The target is ribonuclease H from Pseudobutyrivibrio.

Target sequence: MAKNNFYAVKNGRNPGIYKTWDECQKNTSGFSGAVFKGFPTLEEAKAYMEFEDSGKWDGALDLPDVYAFTDGSFNATTGVYGFGGFLHYSQVEPDIEIRGNGCDPDEATSRNVAGEVHGAVAAIEKAVELGLSELTIYYDYEGVAKWPTGLWKANKKISQFYVEKYSALKDKIHVKFVHVNAHTGIPGNEAADAMAKEEVGLSK

Starting nanobody, numbered sequentially along the chain: EVQLQASGGGLVQAGGSLRLSCAASRSLSGSYLSGWYRQAPGKQRELVASITSGGRTNYPDSVKGRFAISRDNAENTVYLQMNSLKPEDTAVYYCNTKYWGLGLFWGQGTQVTVSS

Co-folded model of the target and the binder:
Amino acid sequence: MAKNNFYAVKNGRNPGIYKTWDECQKNTSGFSGAVFKGFPTLEEAKAYMEFEDSGKWDGALDLPDVYAFTDGSFNATTGVYGFGGFLHYSQVEPDIEIRGNGCDPDEATSRNVAGEVHGAVAAIEKAVELGLSELTIYYDYEGVAKWPTGLWKANKKISQFYVEKYSALKDKIHVKFVHVNAHTGIPGNEAADAMAKEEVGLSK
Amino acid sequence: EVQLQASGGGLVQAGGSLRLSCAASRSLSGSYLSGWYRQAPGKQRELVASITSGGRTNYPDSVKGRFAISRDNAENTVYLQMNSLKPEDTAVYYCNTKYWGLGLFWGQGTQVTVSS
Repeated sequence: MAKNNFYAVKNGRNPGIYKTWDECQKNTSGFSGAVFKGFPTLEEAKAYMEFEDSGKWDGALDLPDVYAFTDGSFNATTGVYGFGGFLHYSQVEPDIEIRGNGCDPDEATSRNVAGEVHGAVAAIEKAVELGLSELTIYYDYEGVAKWPTGLWKANKKISQFYVEKYSALKDKIHVKFVHVNAHTGIPGNEAADAMAKEEVGLSK
Repeated sequence: EVQLQASGGGLVQAGGSLRLSCAASRSLSGSYLSGWYRQAPGKQRELVASITSGGRTNYPDSVKGRFAISRDNAENTVYLQMNSLKPEDTAVYYCNTKYWGLGLFWGQGTQVTVSS
């Protein structure tokens, strides 16, 4: 089922969701920097329009008042997955470390993705515990954003766990997801990566 | 451990200017948020200015347009330029800086006194 019935235009002459290719083309053809994508369903098109995708976060973008960087890791020798990161919620209090590990064999089949998911859940849970009304998660692995927003179907234990946890938390806090590319030298991502590796025994 | 040294305070007449300096013992290249705060006797410490590693600044309305925060990575120093000073700006001024992986550090205060 790859037929597109809706076309979401994020950047064009008139941003919005269109039902035909012709309407999409009128809004994007010849427009410098056009950003658009086709989808089978209106729900997917709406999710695309609401999904904040700044392309790459290169350290020049404004950081919001409340945010987390998280990263996952996996030790193939031991089967341990883990996560590291920081939650920033105050200009005057230290960031909170978001770290941990696990070795559930069913989750370990997802390798470092298990760490990515647990890291995101841990950050959201901590923000809720602190009574925060919003959180921006800077992530590398697309599943961190696409599973909870419904753009990806949750077919494995780790992704089903994530969707279930997010469903329980989403009414308590507004979460935004912003994609960052791994290995671009972003210090927050590098600090999260180092912590994740420590959690699974891959550093020092 | 990171040490922050705040300096540049003093006595100045209303309408005058001062420039505060917050020198860091560690390279600011690892810092992602710096700020200046002030505290008058009997009052809570309040934000005066903040700056991110990307250069985005934030000011409360009470100082917006009069104060400017900046950072110089070559000198490892965060500055607060204070112009059009008023008696109500009289306070002890403190700087802080957050470093990735190391935490939050505060400098000692520097007194600013603005006379009528």

All structures and binding outcomes here are computed predictions, and none has been checked by experiment.

## Variant 1: Ser50His

The binder's Ser50, in CDR2, only grazes the target's Gln91. Its replacement by histidine probably gives looser binding than the starting design, which remains the template. The variant cannot be placed reliably on the target, so any explanation is tentative, but a ring may crowd a spot that suits a small side chain.

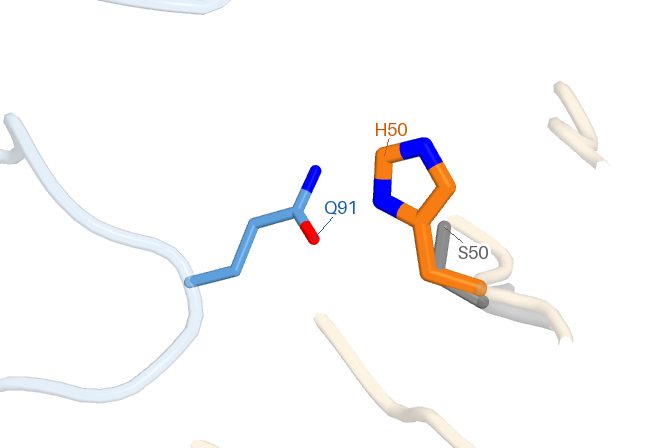
Ser50His beside target Gln91, with the old side chain in gray, the new one in orange and target residues in blue. Each close-up shows one of several predicted models, with close polar atoms joined by dashes; the text counts only contacts that most of the models share.

## Variant 2: Tyr32His, Asn96Val, Trp100Ser

In CDR1, Tyr32 rests against target His88 and hydrogen-bonds to Asp95. In CDR3, Asn96 bonds to the backbone of target Gln91, while Trp100 lies against target Tyr67, Phe69, Pro187 and Gly188. If tested, this variant should come out behind the template, and it is dropped. No dependable pose emerges. Valine lacks a hydrogen-bonding side chain and serine offers little nonpolar surface, but the effects cannot be separated.

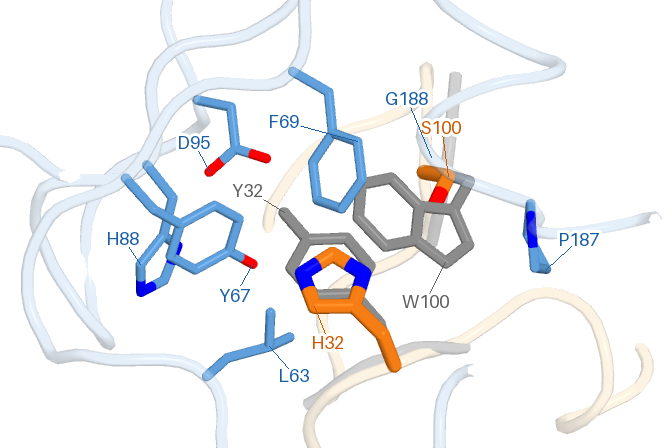
Tyr32His and Trp100Ser laid onto the template's pose, near target Tyr67, Phe69, His88, Asp95, Pro187 and Gly188.

## Variant 3: Gly54Ser, Gly101Ile

Gly54 in CDR2 brushes target Gly59, and Gly101 in CDR3 brushes target Phe86. With both replaced, predicted binding weakens, and the template stands. The variant's position on the target is uncertain. A branched isoleucine might restrict the loop next to Trp100, although this pair does not show which replacement is responsible.

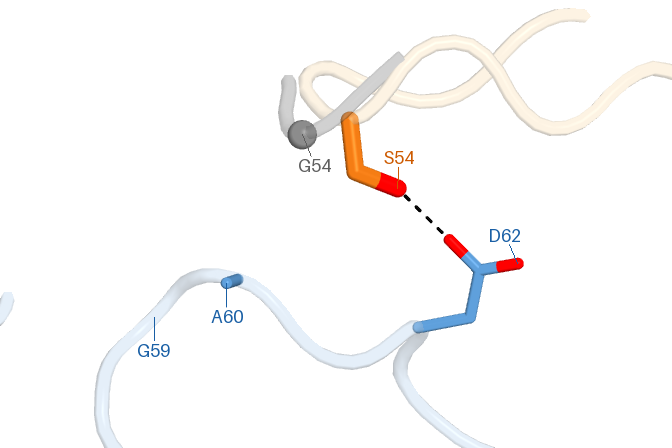
Gly54Ser near target Gly59, Ala60 and Asp62.

## Variant 4: Gly54Ser, Asn96Ser

The replacement at Gly54, near target Gly59, is now paired with one at Asn96, which bonds to the backbone of target Gln91. This variant is probably a looser binder than the template and is set aside. Again the pose is unresolved. The shorter Ser96 may fail to reach that backbone, but Ser54 could also contribute.

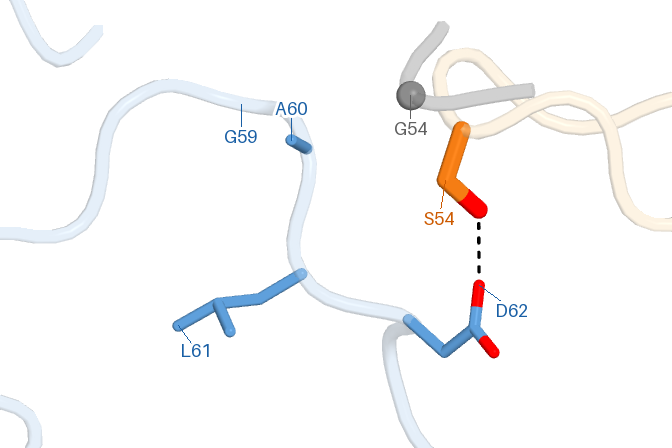
Gly54Ser alongside target residues Gly59 to Asp62.

## Variant 5: Asn58Lys, Leu102Gly

Asn58 in CDR2 has only a marginal contact with target Gln91, and Leu102 in CDR3 has no lasting partner. In a test, the variant should come out ahead, and it becomes the template.

Lys58 forms a salt bridge with target Asp65, while Gly102 still makes no consistent contact. Elsewhere, Tyr32 gains a hydrogen bond to target His88, and Trp100 settles against target Phe86. A long, positive side chain suits the acidic Asp65, but glycine may also help by relaxing CDR3, so the credit is shared.

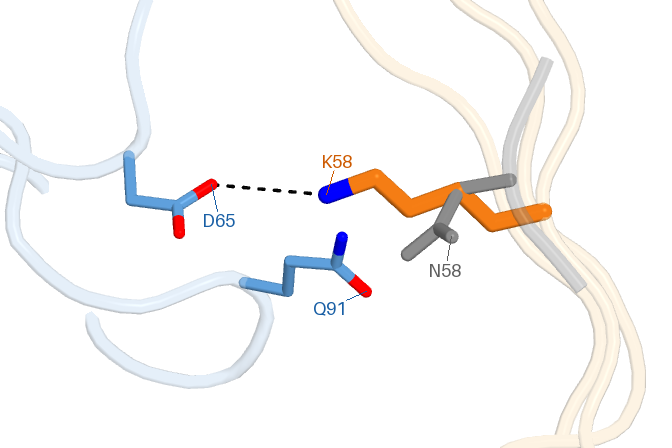
Asn58Lys with target Asp65 and Gln91.

## Variant 6: Leu104Tyr

Leu104 in CDR3 lies along the target loop formed by Val92, Glu93 and Pro94. With tyrosine here, predicted binding strength falls sharply, and leucine is retained. No trustworthy complex is obtained. Because this replacement stands alone, the position is evidently sensitive, perhaps because a long, rigid ring fits the loop less well than leucine.

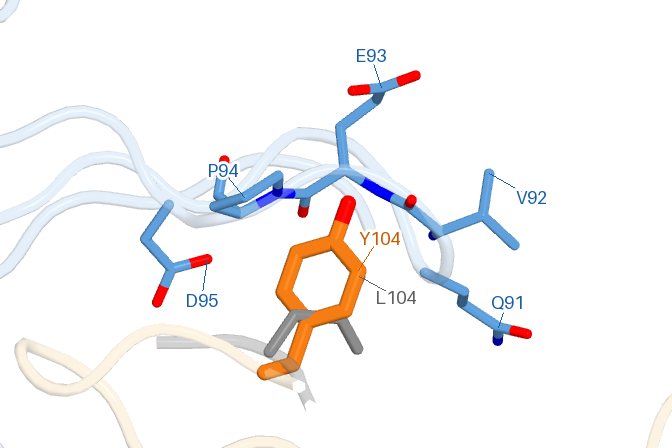
Leu104Tyr laid onto the template's pose, beside target residues Gln91 to Asp95.

## Variant 7: Tyr32Leu, Leu104Phe

Tyr32 bonds to target His88 and Asp95, and Leu104 covers the target's Val92 to Pro94 stretch. The double replacement probably binds far more loosely than the template and is discarded. Its binding mode is undetermined. A second aromatic residue at 104 fits the idea of a shape mismatch, though the change at 32 confounds the comparison.

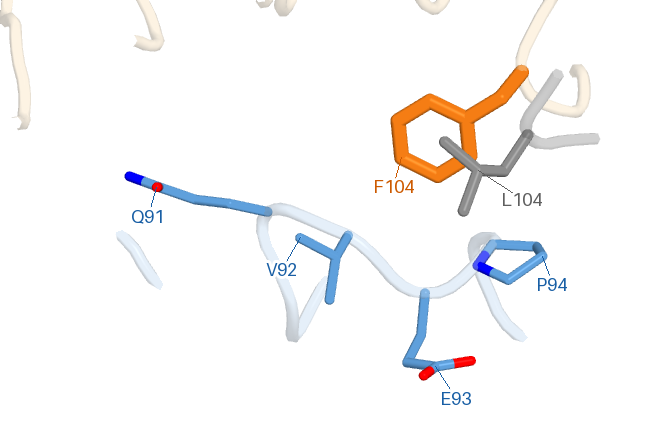
Leu104Phe next to target Gln91, Val92, Glu93 and Pro94.

## Variant 8: Ser50Arg, Gly101Ser, Leu104His

Ser50 skims target Gln91, Gly101 skims target Phe86 and Ala191, and Leu104 sits against target Val92, Glu93 and Pro94. If tested, this combination should trail the template by a wide margin, so none of it is kept. Without a credible pose, the cause is open. Enlarging residue 50 and putting a ring at 104 have each proved unfavorable alone, and either could matter here.

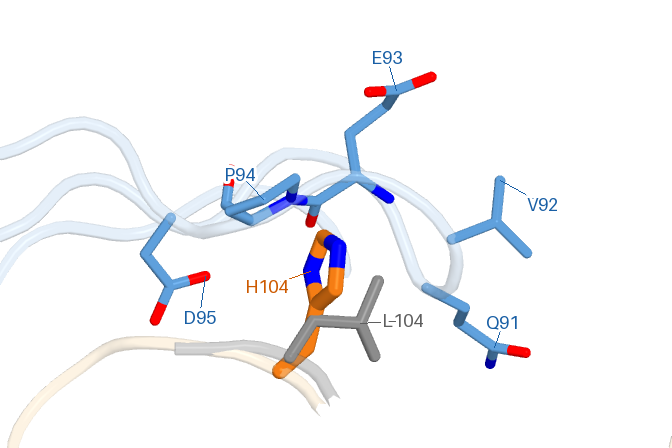
Leu104His superimposed on the template's pose, near target residues Gln91 to Asp95.

## Variant 9: Arg56Thr

Arg56 in CDR2 leans against target Asp62 and forms a salt bridge with it. For the threonine variant, predicted binding strength holds about steady, and the template keeps arginine. Thr56 makes only slight contact with Asp62. The salt bridge therefore seems to add little, possibly because water competes for the charges and a flexible arginine is costly to immobilize.

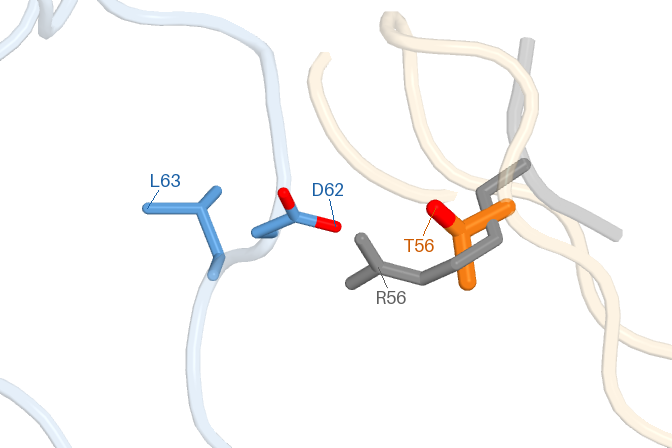
Arg56Thr beside target Asp62 and Leu63.

## Variant 10: Trp100Tyr, Gly101Leu, Leu104Ile

In this template, Trp100 contacts target Leu61, Leu63, Phe69, Phe86, Pro187 and Gly188. Gly101 lightly meets target Phe86 and Ala191, and Leu104 adjoins target Val92 to Pro94. The variant is probably a much looser binder and is not carried forward. It finds no convincing placement. The replacements at 100 and 104 look conservative, yet all three alter the shape of CDR3, which may need a close fit.

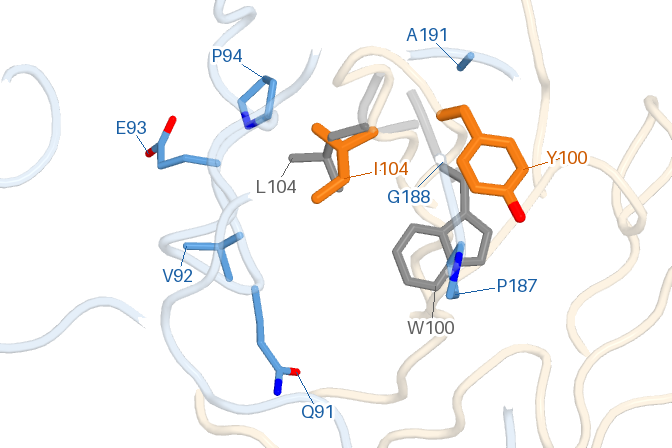
Trp100Tyr and Leu104Ile, with target Gln91 to Pro94, Pro187, Gly188 and Ala191.

## Variant 11: Lys58Tyr

The binder's Lys58 pairs with target Asp65. If tested, the tyrosine variant should fall far behind the template, so lysine stays. The complex is too uncertain to interpret, but tyrosine cannot form the salt bridge. The starting design managed with a neutral asparagine, which suggests that the ring's bulk adds to the cost of losing the charge.

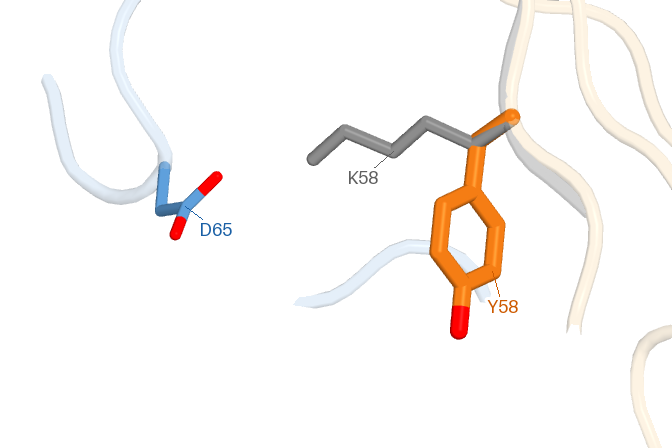
Lys58Tyr laid onto the template's pose, near target Asp65.

## Variant 12: Thr52Gly, Gly54Ser, Arg56Thr

All three positions lie in CDR2. Thr52 and Gly54 have no persistent target contacts in this template, while Arg56 holds its salt bridge to target Asp62. Predicted binding strength grows, and this variant becomes the template.

Ser54 and Thr56 both hydrogen-bond to Asp62, and Thr56 also rests against it. Gly52 makes no regular contact, but may let the loop bring both hydroxyls to the carboxylate. Arg56Thr alone made little difference, and Gly54Ser appeared earlier in unfavorable pairs, so the benefit seems to depend on context and cannot be assigned to one replacement.

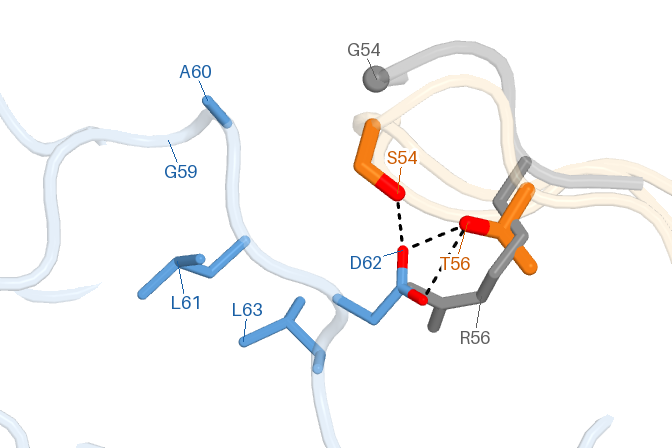
Arg56Thr and Gly54Ser along target residues Gly59 to Leu63, including Asp62.

## Variant 13: Trp100Phe, Leu104Phe

Trp100 now contacts target Trp57, Leu63, Phe69, Phe86, Pro187 and Gly188, while Leu104 still lines target Val92 to Pro94. With phenylalanine at both positions, binding is probably far looser, and the template is unchanged.

Phe100 keeps Phe86, Pro187 and Gly188 but no longer reaches Trp57, Leu63 or Phe69. Phe104 meets the same residues as leucine. The binder's Tyr37 gains a bond to the backbone of target Gln91, but Tyr32 loses its packing with target His88, Leu33 its packing with Gln91, and Ser54 its bond to target Asp62. The smaller ring plausibly underfills the hydrophobic patch, though Phe104 may also shift the binder.

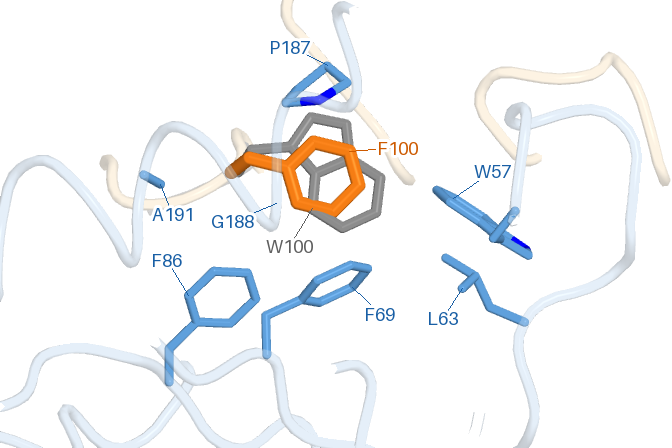
Trp100Phe among target Trp57, Leu63, Phe69, Phe86, Pro187, Gly188 and Ala191.

## Variant 14: Tyr32Leu, Trp100Met, Gly102Tyr

Tyr32 lies against target Tyr67 and His88 and bonds to His88 and Asp95. Trp100 occupies the hydrophobic patch around target Phe69 and Phe86, and Gly102 grazes target Pro94 and Asp95. In a test, this variant should finish well behind the template, and it is abandoned. No reliable pose is available. Methionine lacks tryptophan's broad face and Tyr102 may crowd the target loop, but no replacement is isolated.

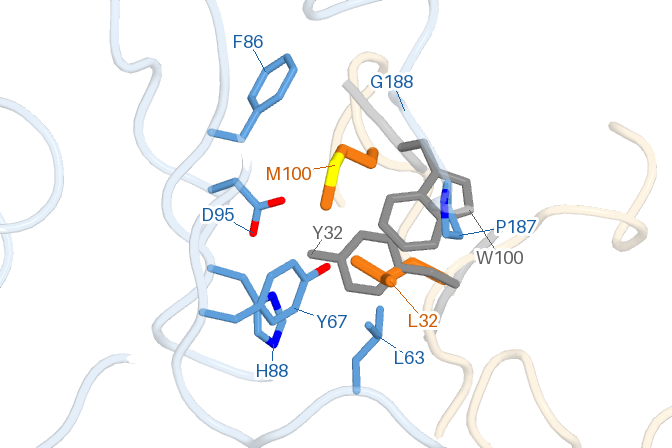
Trp100Met and Tyr32Leu near target Leu63, Tyr67, Phe86, His88, Asp95, Pro187 and Gly188.

## Variant 15: Leu33Gly, Ser50Tyr

Leu33 in CDR1 presses against target Gln91, which Ser50 only brushes. For this variant, predicted binding strength drops steeply, and both original residues stay.

Gly33 loses the contact, and Tyr50 now lies against Gln91. The binder's Tyr37 loses its hydrogen bond to that glutamine, while Trp100 gains target Tyr67 and loses Phe86. Moving bulk from position 33 to 50 apparently disturbs the fit around Gln91.

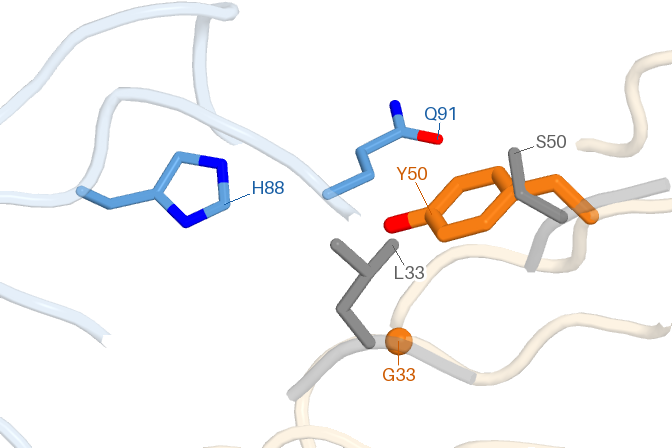
Leu33Gly and Ser50Tyr around target Gln91 and His88.

## Variant 16: Leu33Ile

Here Leu33, the binder's aliphatic contact with target Gln91, is replaced alone. The variant is probably indistinguishable from the template in binding, and leucine is kept. Ile33 makes the same contact, suggesting that nonpolar volume matters more here than exact branching.

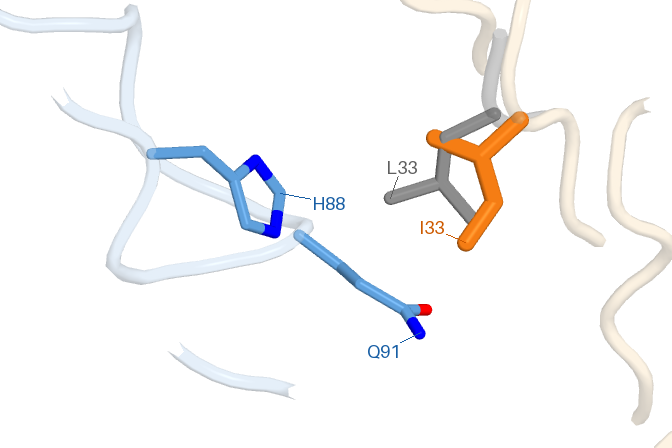
Leu33Ile beside target Gln91 and His88.

## Variant 17: Gly102Ala, Leu104Ser

Gly102 lightly contacts target Pro94 and Asp95, and Leu104 covers target Val92, Glu93 and Pro94. If tested, the variant should come out far behind, so the template stands. Its placement is unreliable. Serine would leave much of the target loop uncovered, and alanine might constrain CDR3, so either could contribute.

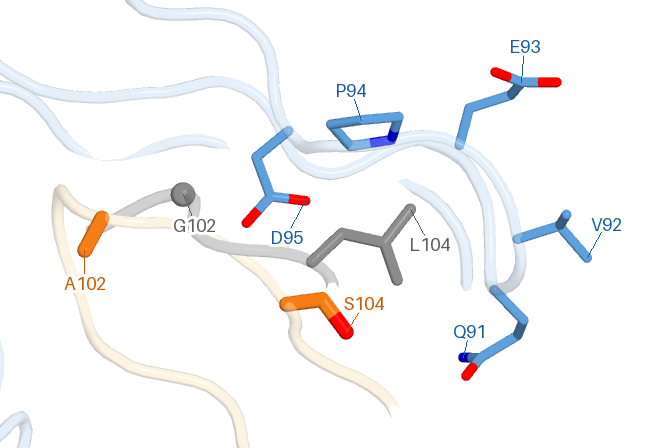
Leu104Ser and Gly102Ala along target residues Gln91 to Asp95.

## Variant 18: Tyr32Pro

Tyr32 rests on target Tyr67 and His88 and hydrogen-bonds to His88 and Asp95. With proline in its place, predicted binding strength increases, and the replacement is adopted.

Pro32 merely grazes target Leu63 and Tyr67, so its own contacts do not explain the gain. In this design, however, the backbone of Gly102 bonds to that of target Asp95. Proline may stiffen CDR1 or leave room for CDR3 to settle. Histidine and leucine were tried at 32 only in combinations, so their individual effects remain unknown.

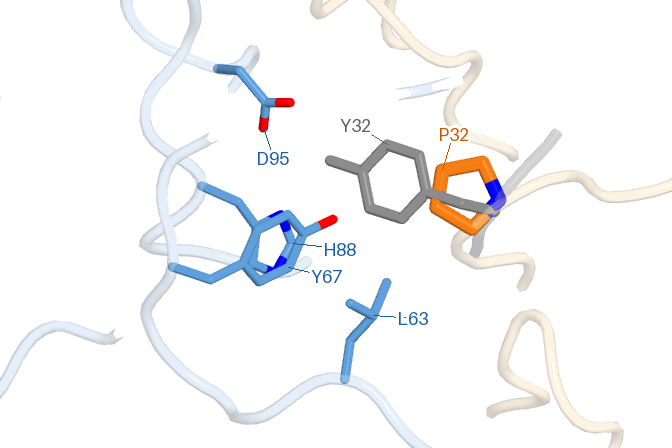
Tyr32Pro near target Leu63, Tyr67, His88 and Asp95.

## The resulting design

Variant 18 is the best design overall, carrying Tyr32Pro, Thr52Gly, Gly54Ser, Arg56Thr, Asn58Lys and Leu102Gly. It is predicted to bind far better than the starting nanobody, although its modelled interface is only moderately certain.

Final sequence: EVQLQASGGGLVQAGGSLRLSCAASRSLSGSPLSGWYRQAPGKQRELVASIGSSGTTKYPDSVKGRFAISRDNAENTVYLQMNSLKPEDTAVYYCNTKYWGGGLFWGQGTQVTVSS

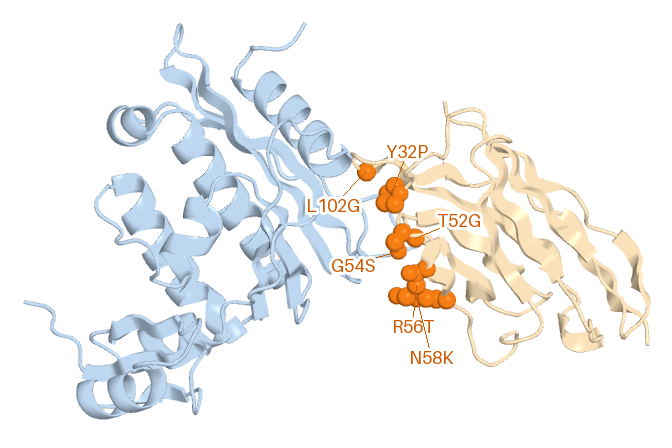
The whole final complex, with the target in pale blue, the binder in pale orange and side chains that differ from the start as orange spheres.

## What the target asks of a binder

The predictions favor a large aromatic residue at binder position 100, where tryptophan spans target Trp57, Leu63, Phe69, Phe86, Pro187 and Gly188. All alternatives fared worse, though always alongside other replacements.

The target loop from Ser90 to Asp95 draws on both packing and polar contacts. The binder's Leu104, with framework residues Tyr37 and Trp106, covers Val92. Target Gln91 takes hydrogen bonds from Tyr37 and Asn96 and accepts leucine or isoleucine at binder position 33. The binder's Lys98, never varied, forms a salt bridge with target Asp95 and bonds to His88 and the loop backbone.

Opposite the target's acidic residues, the predictions favor lysine at 58 for Asp65, and small hydroxyl side chains at 54 and 56, together with Gly52, for Asp62. They also favor proline at 32 and the designs with glycine at 101 and 102. They argue against bulk at 50, tyrosine at 58, smaller residues at 100 and departures from leucine at 104, especially tyrosine.